User: The target is a ChsH2 C-terminal OB-fold domain-containing protein from Pseudomonadota.

Target sequence: MSEIGKEKEFREAMAAGKWRIQKSPSTDAYVYYPREIAPGTGADDLEWVEPSGLGTIYTYTVVNRRAEQGGPYNVIMVDLDEGPRMMSRLEGVENDAIEIGARVKARLSEIGGQPAVVFDLATGA

Starting minibinder: SNLNSRYVLRMKAGDKTYTVTVKRKNKTKWYVRIERDGEFDEFNIHPKDEKTPEEEVVEFAIGISKDVIENKLGGKSDFIVSVKKQ

Predicted complex (target, then binder):
């Protein structure tokens, strides 16, 4: 049994400014959020890799929130070029201008004061 | 049929239970309302296209709702979720 779980390794890397996802060399599949065993296949050969950071907005929402609590914010679902889908935030864009299919690039930032990946529109998008 | 789809979710985090309504508004937009004790949050989901399965939209609604609720609670929670199609 590992003394350090994959989720702990992920959080420690994020705290050190590094965002990594997992890949199974035997299946060539990428995995996001950290796991011991690949979903679907049961492969236990997951390795940490640095993703491209590129993806495409699959869907989005705008969560309404009162102005005194910071106002509305968006939540996006991004299909990473590597394959996994993840939930995040789109920055640098007005919430009413978010477009499904837009190309985005990951950036390490913070959400609620905790290290988190956010996305910007990709250059030339 | 598809334009009238409505789901009611019960999402329990600890001793707090949220009622989440997920309702299709048109071919490309769904409405979600998270409610507890007279307070609510609401948002729309814009699925990729009109052919997106309802189950996928409901799964998105659950995921987004967990994020909203955890932000209110100040941390991660374990959820018990029940789903009922109206």
């Amino acid at each position: 049994m590992s003394e350090i779980g994959k989720e702990k390794e992920f959080r420690e890397a994020m705290a050190a400014g590094k965002w990594r996802i997992q890949k199974s060399p035997s299946t060539d599949a990428y995995v996001y959020y950290p796991r011991e065993i690949a979903p679907g296949t049961g492969a236990d050969d997951l390795e940490w890799v640095e993703p491209s950071g590129l993806g495409t907005i699959y869907t989005y929402t705008v969560v309404n929130r009162r102005a005194e609590q910071g106002g509305p914010y968006n939540v996006i679902m991004v299909d990473l070029d590597e394959g996994p889908r993840m939930m995040s935030r789109l920055e640098g864009v007005e919430n009413d201008a978010i477009e499904i299919g837009a190309r985005v690039k990951a950036r390490l930032s913070e959400i609620g004061g905790q290290p988190a990946v956010v996305f910007d529109l990709a250059t030339g998008a | 049929s598809n334009l009238n789809s409505r789901y009611v979710l019960r999402m329990k985090a600890g001793d707090k239970t949220y009622t989440v309504t997920v309702k299709r508004k048109n071919k490309t937009k769904w409405y979600v309302r998270i409610e507890r004790d007279g307070e609510f949050d609401e948002f729309n989901i814009h699925p990729k296209d009109e052919k997106t399965p309802e189950e996928e939209v409901v799964e998105f609604a659950i995921g987004i709702s967990k994020d909203v609720i955890e932000n209110k609670l100040g941390g991660k929670s374990d959820f018990i979720v029940s789903v009922k199609k109206q």

Advisor: All structures and binding effects discussed here are computed, not measured in a laboratory.

User: I'm worried Glu42→Gln in the binder might wreck binding. Should I be?

Advisor: No, it is predicted to leave binding about the same. On the binder's fourth strand, glutamate and glutamine both only graze target Asn64, so the charge seems to matter little. The starting sequence remains the working design.

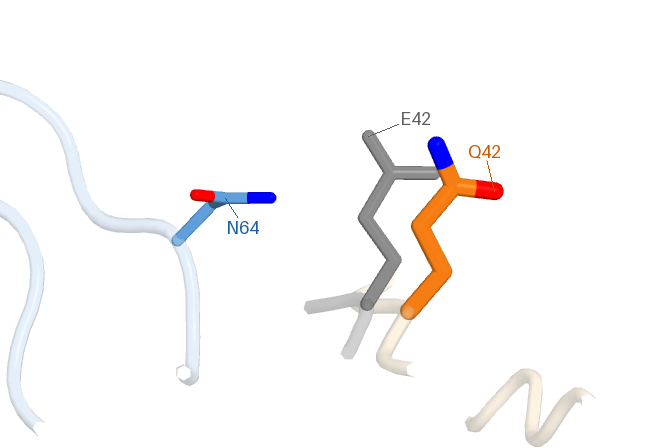
Glu42→Gln, with the old side chain in gray, the new one in orange and target Asn64 in blue. These views use one predicted model apiece and draw its polar contacts as dashes; the text counts only contacts that most of the models share.

User: Does Phe43→Arg + Glu56→Lys strengthen or weaken the complex?

Advisor: It weakens the modelled complex and is dropped. Binder Phe43, on strand four, rests against target Thr61, while Glu56, on the binder's first helix, hydrogen-bonds to target Tyr58 and forms a salt bridge with target Arg85. The variant has no reliable placement. Lost packing and repulsion from that arginine are both plausible causes.

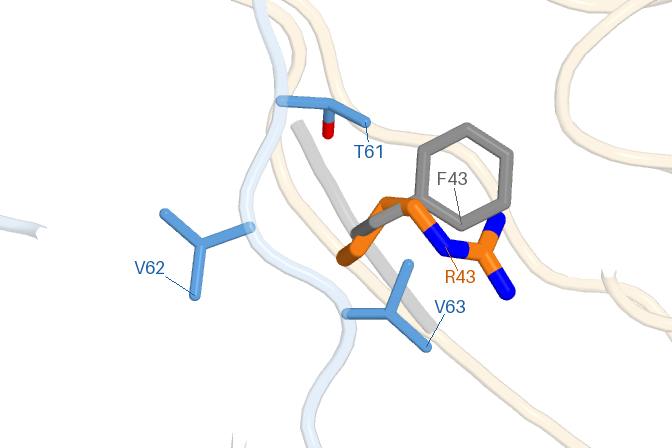
Phe43→Arg with target Thr61, Val62 and Val63.

User: Does Phe43→Arg + Phe60→Lys reduce the binder's affinity?

Advisor: Yes, predicted affinity falls sharply, so neither is kept. Phe60 on the binder's helix lies against target Thr59 and Met77. Both replacements trade an aromatic contact for a charge that is probably costly to bury, though the variant's position is too uncertain to show new contacts.

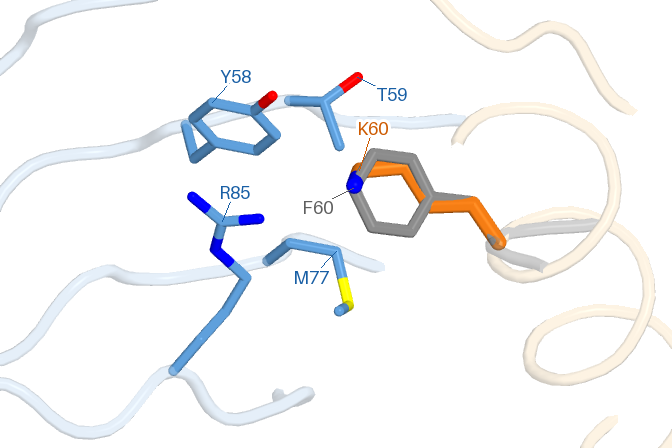
Phe60→Lys, with the variant laid onto the earlier design's pose, beside target Tyr58, Thr59, Met77 and Arg85.

User: How does Asp67→Phe stack up against the working design?

Advisor: Roughly level in predicted binding. Asp67 on the binder's helix forms a salt bridge with target Arg89, whereas phenylalanine packs against that arginine and target Val75. Binder Ile64 also gains target Met87, and binder His46 stops packing against target Tyr60. The gains may offset the losses, and aspartate stays.

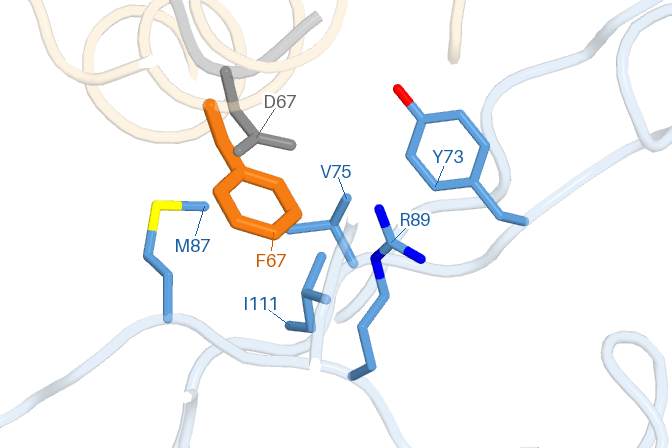
Asp67→Phe with target Tyr73, Val75, Met87, Arg89 and Ile111.

User: Does Ile45→Arg + Phe60→Asn show enhanced affinity over the working design?

Advisor: No, computed affinity is diminished, and the pair is set aside. Binder Ile45, on strand four, only brushes target Thr59, Tyr60 and Thr61. No dependable bound structure emerges for the variant. Losing the binder's ring against target Met77 could explain the decline, but the added arginine may contribute.

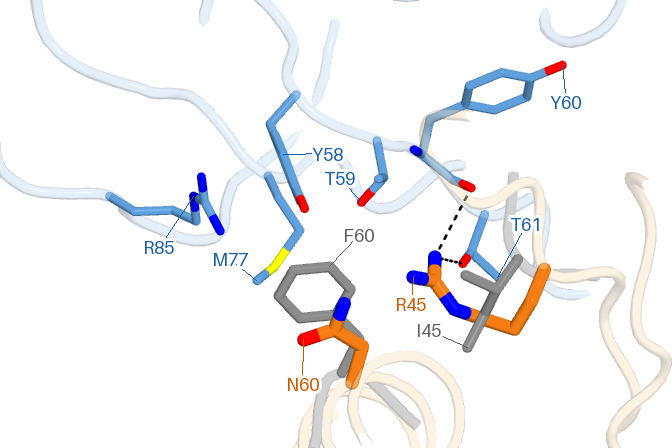
Ile45→Arg + Phe60→Asn with target Tyr58, Thr59, Tyr60, Thr61, Met77 and Arg85.

User: In the computational model, does Ile45→Val + Glu56→Lys tighten or loosen the complex?

Advisor: It loosens the modelled complex, so the working design stands. The new contacts are uncertain, but valine only trims a peripheral side chain, while lysine reverses the charge that pairs with target Arg85. Both designs with this lysine fare worse, which casts suspicion on it without isolating it.

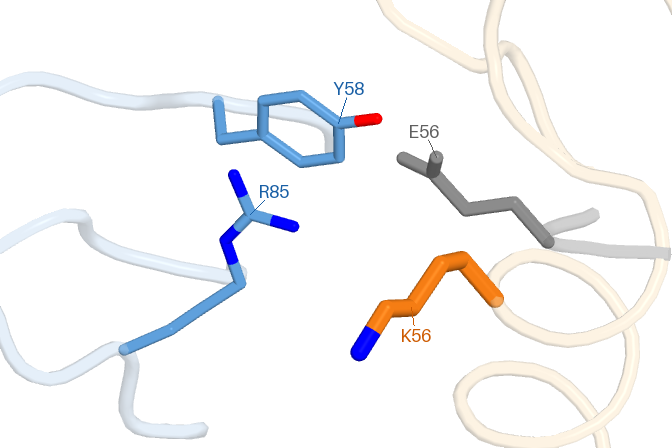
Glu56→Lys with target Tyr58 and Arg85.

User: Should I worry about what Glu42→Tyr does to binding?

Advisor: No, predicted binding hardly moves. Where glutamate skims target Asn64, tyrosine packs against it and their backbones share a hydrogen bond. Binder Asn71 also gains a hydrogen bond to target Tyr73. These extra contacts bring no clear benefit, and the replacement is not kept.

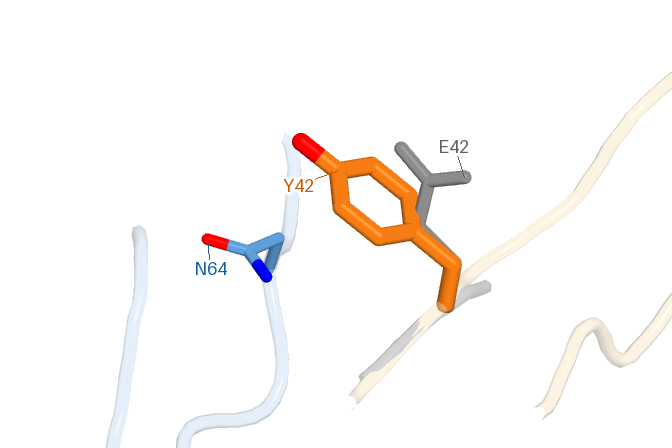
Glu42→Tyr with target Asn64.

User: Does Phe60→Leu + Lys76→Arg strengthen or weaken the complex?

Advisor: Neither, according to the prediction, so the working design is unchanged. Leucine preserves the packing against target Thr59 and Met77, suggesting that another hydrophobic side chain can serve here. In a binder loop, Lys76 has no lasting partner, while arginine lies against target Tyr33 and hydrogen-bonds to it. One replacement could be masking the other's effect.

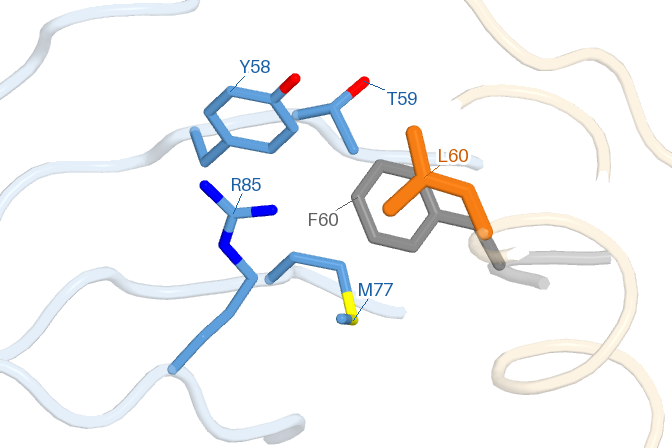
Phe60→Leu with target Tyr58, Thr59, Met77 and Arg85.

User: Does Glu56→Asp reduce affinity?

Advisor: No, predicted affinity rises greatly, and this becomes the working design. Aspartate keeps the hydrogen bond to target Tyr58 and the salt bridge with target Arg85, and adds packing against that tyrosine. Binder Phe60 now also reaches target Thr61 and Ile76. In exchange, binder Phe43 loses its packing with target Thr61, and binder His46 its backbone hydrogen bond to target Thr59. Being one carbon shorter, aspartate may let the helix settle closer while preserving the charge pair.

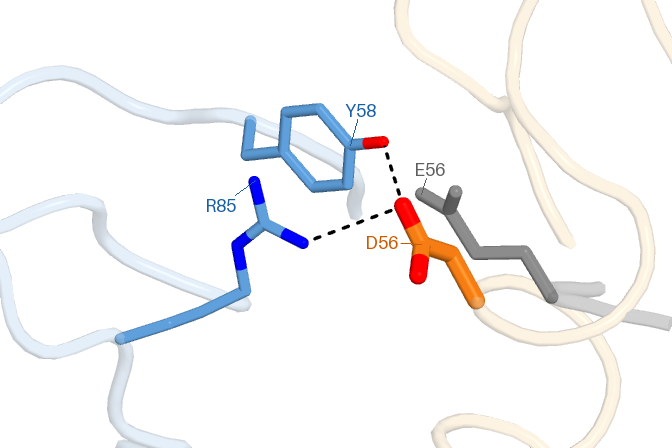
Glu56→Asp with target Tyr58 and Arg85.

User: How does Pro47→Trp + Lys48→Tyr compare with that working design?

Advisor: About level in modelled binding, so neither is carried forward. In this binder loop, tryptophan packs against target Tyr58 and Thr59, which proline only grazes. Lysine has a backbone hydrogen bond with target Tyr58 and leans on both it and target Ile100, while tyrosine keeps only the isoleucine contact. Hydrogen bonds appear elsewhere as some packing disappears, so the changes may cancel.

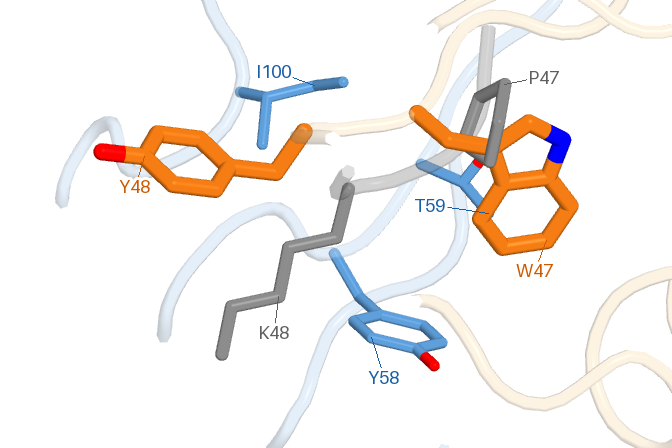
Pro47→Trp + Lys48→Tyr with target Tyr58, Thr59 and Ile100.

User: Does Lys48→Gln enhance affinity over the working design?

Advisor: No, expected affinity is diminished, and lysine stays. Glutamine makes the same backbone hydrogen bond with target Tyr58 and the same packing with target Tyr58 and Ile100. The positive charge is gone, but the contacts do not explain the decline.

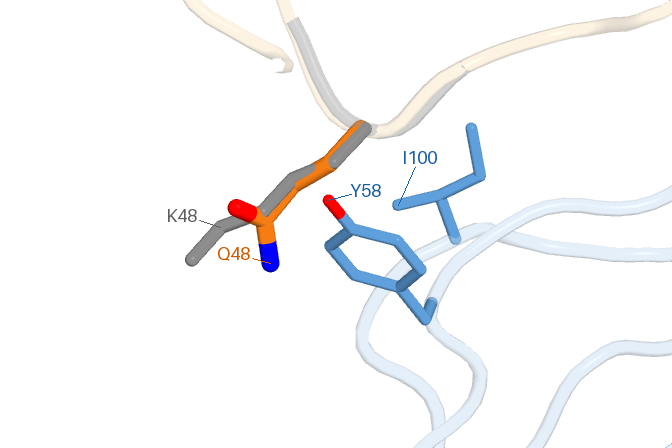
Lys48→Gln with target Tyr58 and Ile100.

User: In the model, does Ile64→Lys tighten or loosen the complex?

Advisor: It loosens the predicted complex severely and is discarded. Ile64 on the binder's helix sits against target Thr61 and Val75, and the lysine variant cannot be placed with confidence. This largely nonpolar patch probably cannot compensate a charged group for the water it must shed.

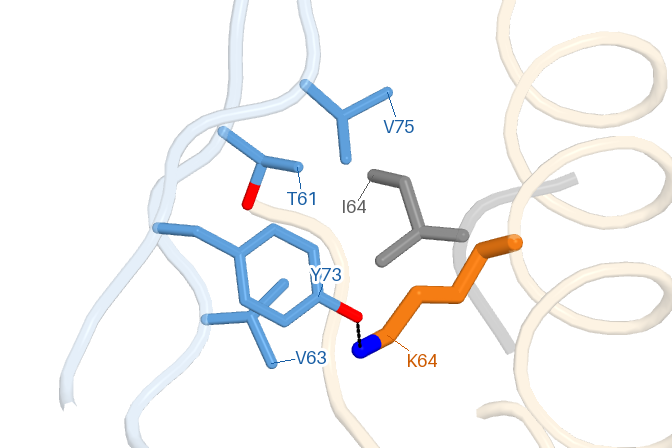
Ile64→Lys with target Thr61, Val63, Tyr73 and Val75.

User: Should I worry about binding with Lys48→Ile?

Advisor: Yes, binding is predicted to worsen greatly, so lysine is retained. Isoleucine gives up the contacts with target Tyr58 and Ile100 and merely brushes target Thr59 and Tyr60. Binder His46 loses its backbone pairing and packing with target Tyr60, and binder Phe60 loses target Ile76. A side chain that branches so near the backbone may reshape the loop and disturb the adjoining strand.

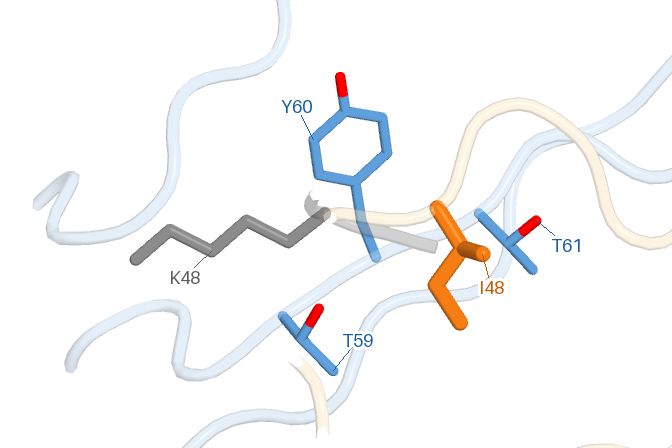
Lys48→Ile, with the old binder laid onto the new pose, beside target Thr59, Tyr60 and Thr61.

User: Does Ile45→Leu + Gly63→Leu strengthen or weaken the complex?

Advisor: It greatly weakens the computed complex and is not adopted. Binder position 45 stays in marginal contact. On the helix, glycine grazes target Met87, and leucine grazes both that and target Met77. Despite some gains elsewhere, binder Asp56 loses its salt bridge with target Arg85, and binder Thr52 and Asp56 stop packing against target Tyr58. Bulk in place of glycine might shift the helix, but the two replacements cannot be separated.

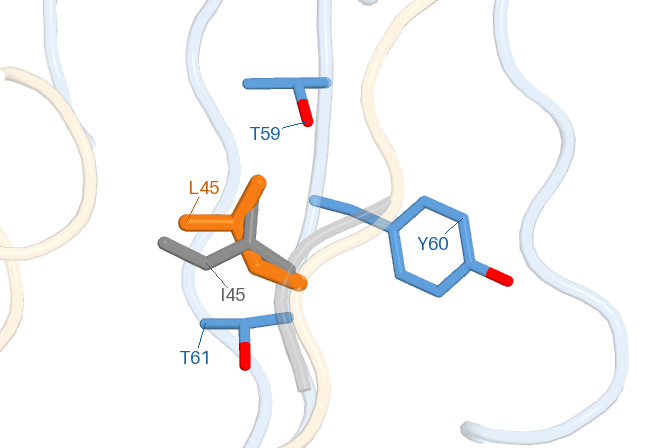
Ile45→Leu with target Thr59, Tyr60 and Thr61.

User: Does Lys48→Glu reduce affinity?

Advisor: Yes, predicted affinity drops steeply, and lysine stays. Glutamate still touches target Ile100 but loses the backbone bond and packing with target Tyr58. Binder Phe60 also loses target Thr61, although binder His46 regains its bond to target Thr59. Charge reversal may contribute, yet positive charge is not always required here, since tyrosine is tolerated alongside binder Trp47.

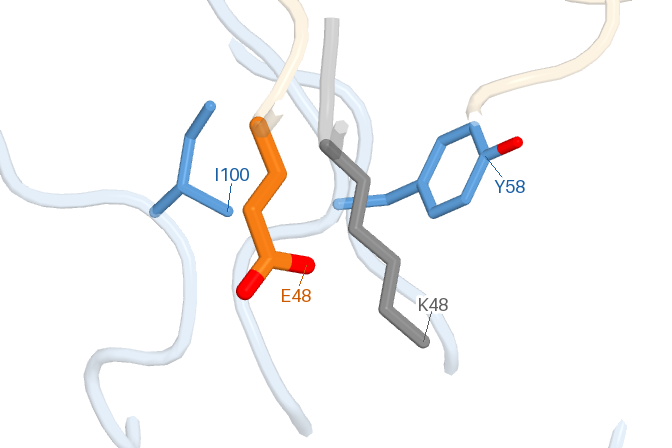
Lys48→Glu with target Tyr58 and Ile100.

User: How does Ile64→Val stack up against the working design?

Advisor: Ahead of it in predicted binding, making this the new working design. Valine keeps isoleucine's packing against target Thr61 and Val75. Binder Phe43 regains target Thr61, binder Leu73 meets target Val75, and binder Val68 gains a backbone hydrogen bond to target Arg65. A smaller side chain that remains hydrophobic may let its neighbours approach more closely.

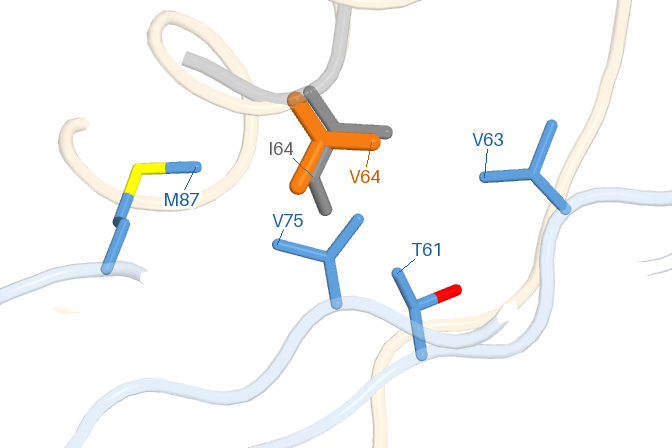
Ile64→Val with target Thr61, Val63, Val75 and Met87.

User: Does Pro47→Val + Asn71→Gln show enhanced affinity over that design?

Advisor: Yes, predicted affinity is enhanced, and both are kept. Asn71 on the binder's helix has no steady partner, whereas the longer glutamine hydrogen-bonds to target Arg65 and Tyr73 and rests against the tyrosine. Valine, like proline, makes only glancing contact, and neighbouring binder Lys48 loses its hold on target Tyr58 and Ile100. Glutamine's reach is a plausible explanation, but neither replacement can be credited alone.

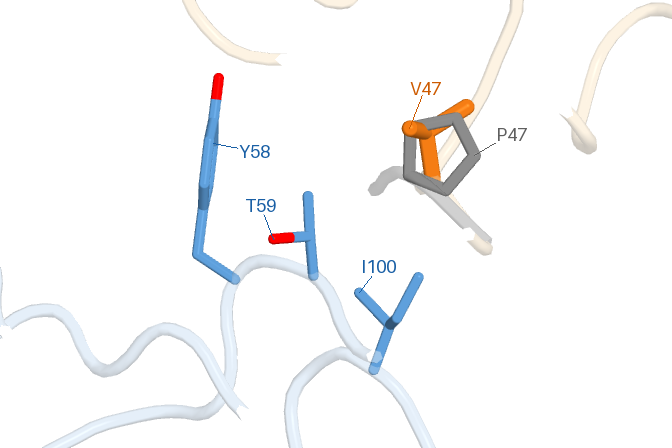
Pro47→Val with target Tyr58, Thr59 and Ile100.

User: Which design is best overall, and what does this target want from a binder?

Advisor: The best carries Pro47→Val + Glu56→Asp + Ile64→Val + Asn71→Gln. It is predicted to bind far better than the start, with a confidently modelled interface.

Final sequence: SNLNSRYVLRMKAGDKTYTVTVKRKNKTKWYVRIERDGEFDEFNIHVKDEKTPEEDVVEFAIGVSKDVIEQKLGGKSDFIVSVKKQ

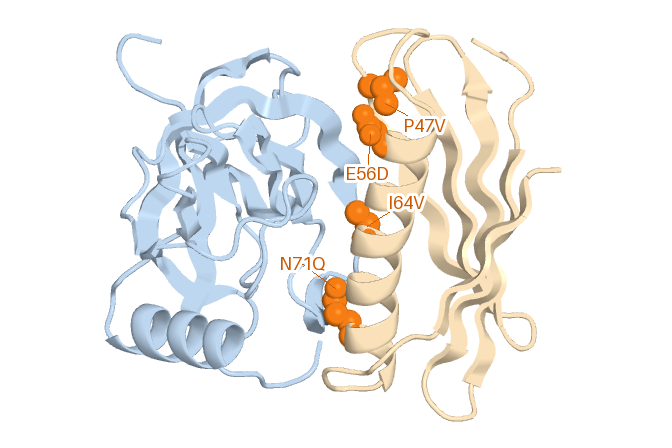
The whole final complex, with the target in pale blue, the binder in pale orange and side chains that differ from the start as orange spheres.

The predictions favor a strand and a helix working together. On the strand, binder Asn44 and His46 make backbone hydrogen bonds with target Thr61 and Tyr60, supported by packing from the rings of binder Phe43 and His46. The helix supplies a hydrophobic centre: binder Phe60 spreads across the surface around target Met77, while the compact binder Val64 and Val68 cover target Thr61, Val75 and Val63.

Polar side chains flank that centre. The clearest preference is a short acid at binder position 56, facing target Tyr58 and Arg85. At the other end, binder Gln71 reaches target Arg65 and Tyr73, and binder Asp67 pairs with target Arg89, though phenylalanine serves about as well there.

The predictions disfavor lysine at binder position 64, and glutamine, isoleucine or glutamate in place of binder Lys48. Less certainly, because the evidence comes from paired replacements, they also argue against positive charge at binder positions 43 and 56, polar side chains at 60 and bulk at 63.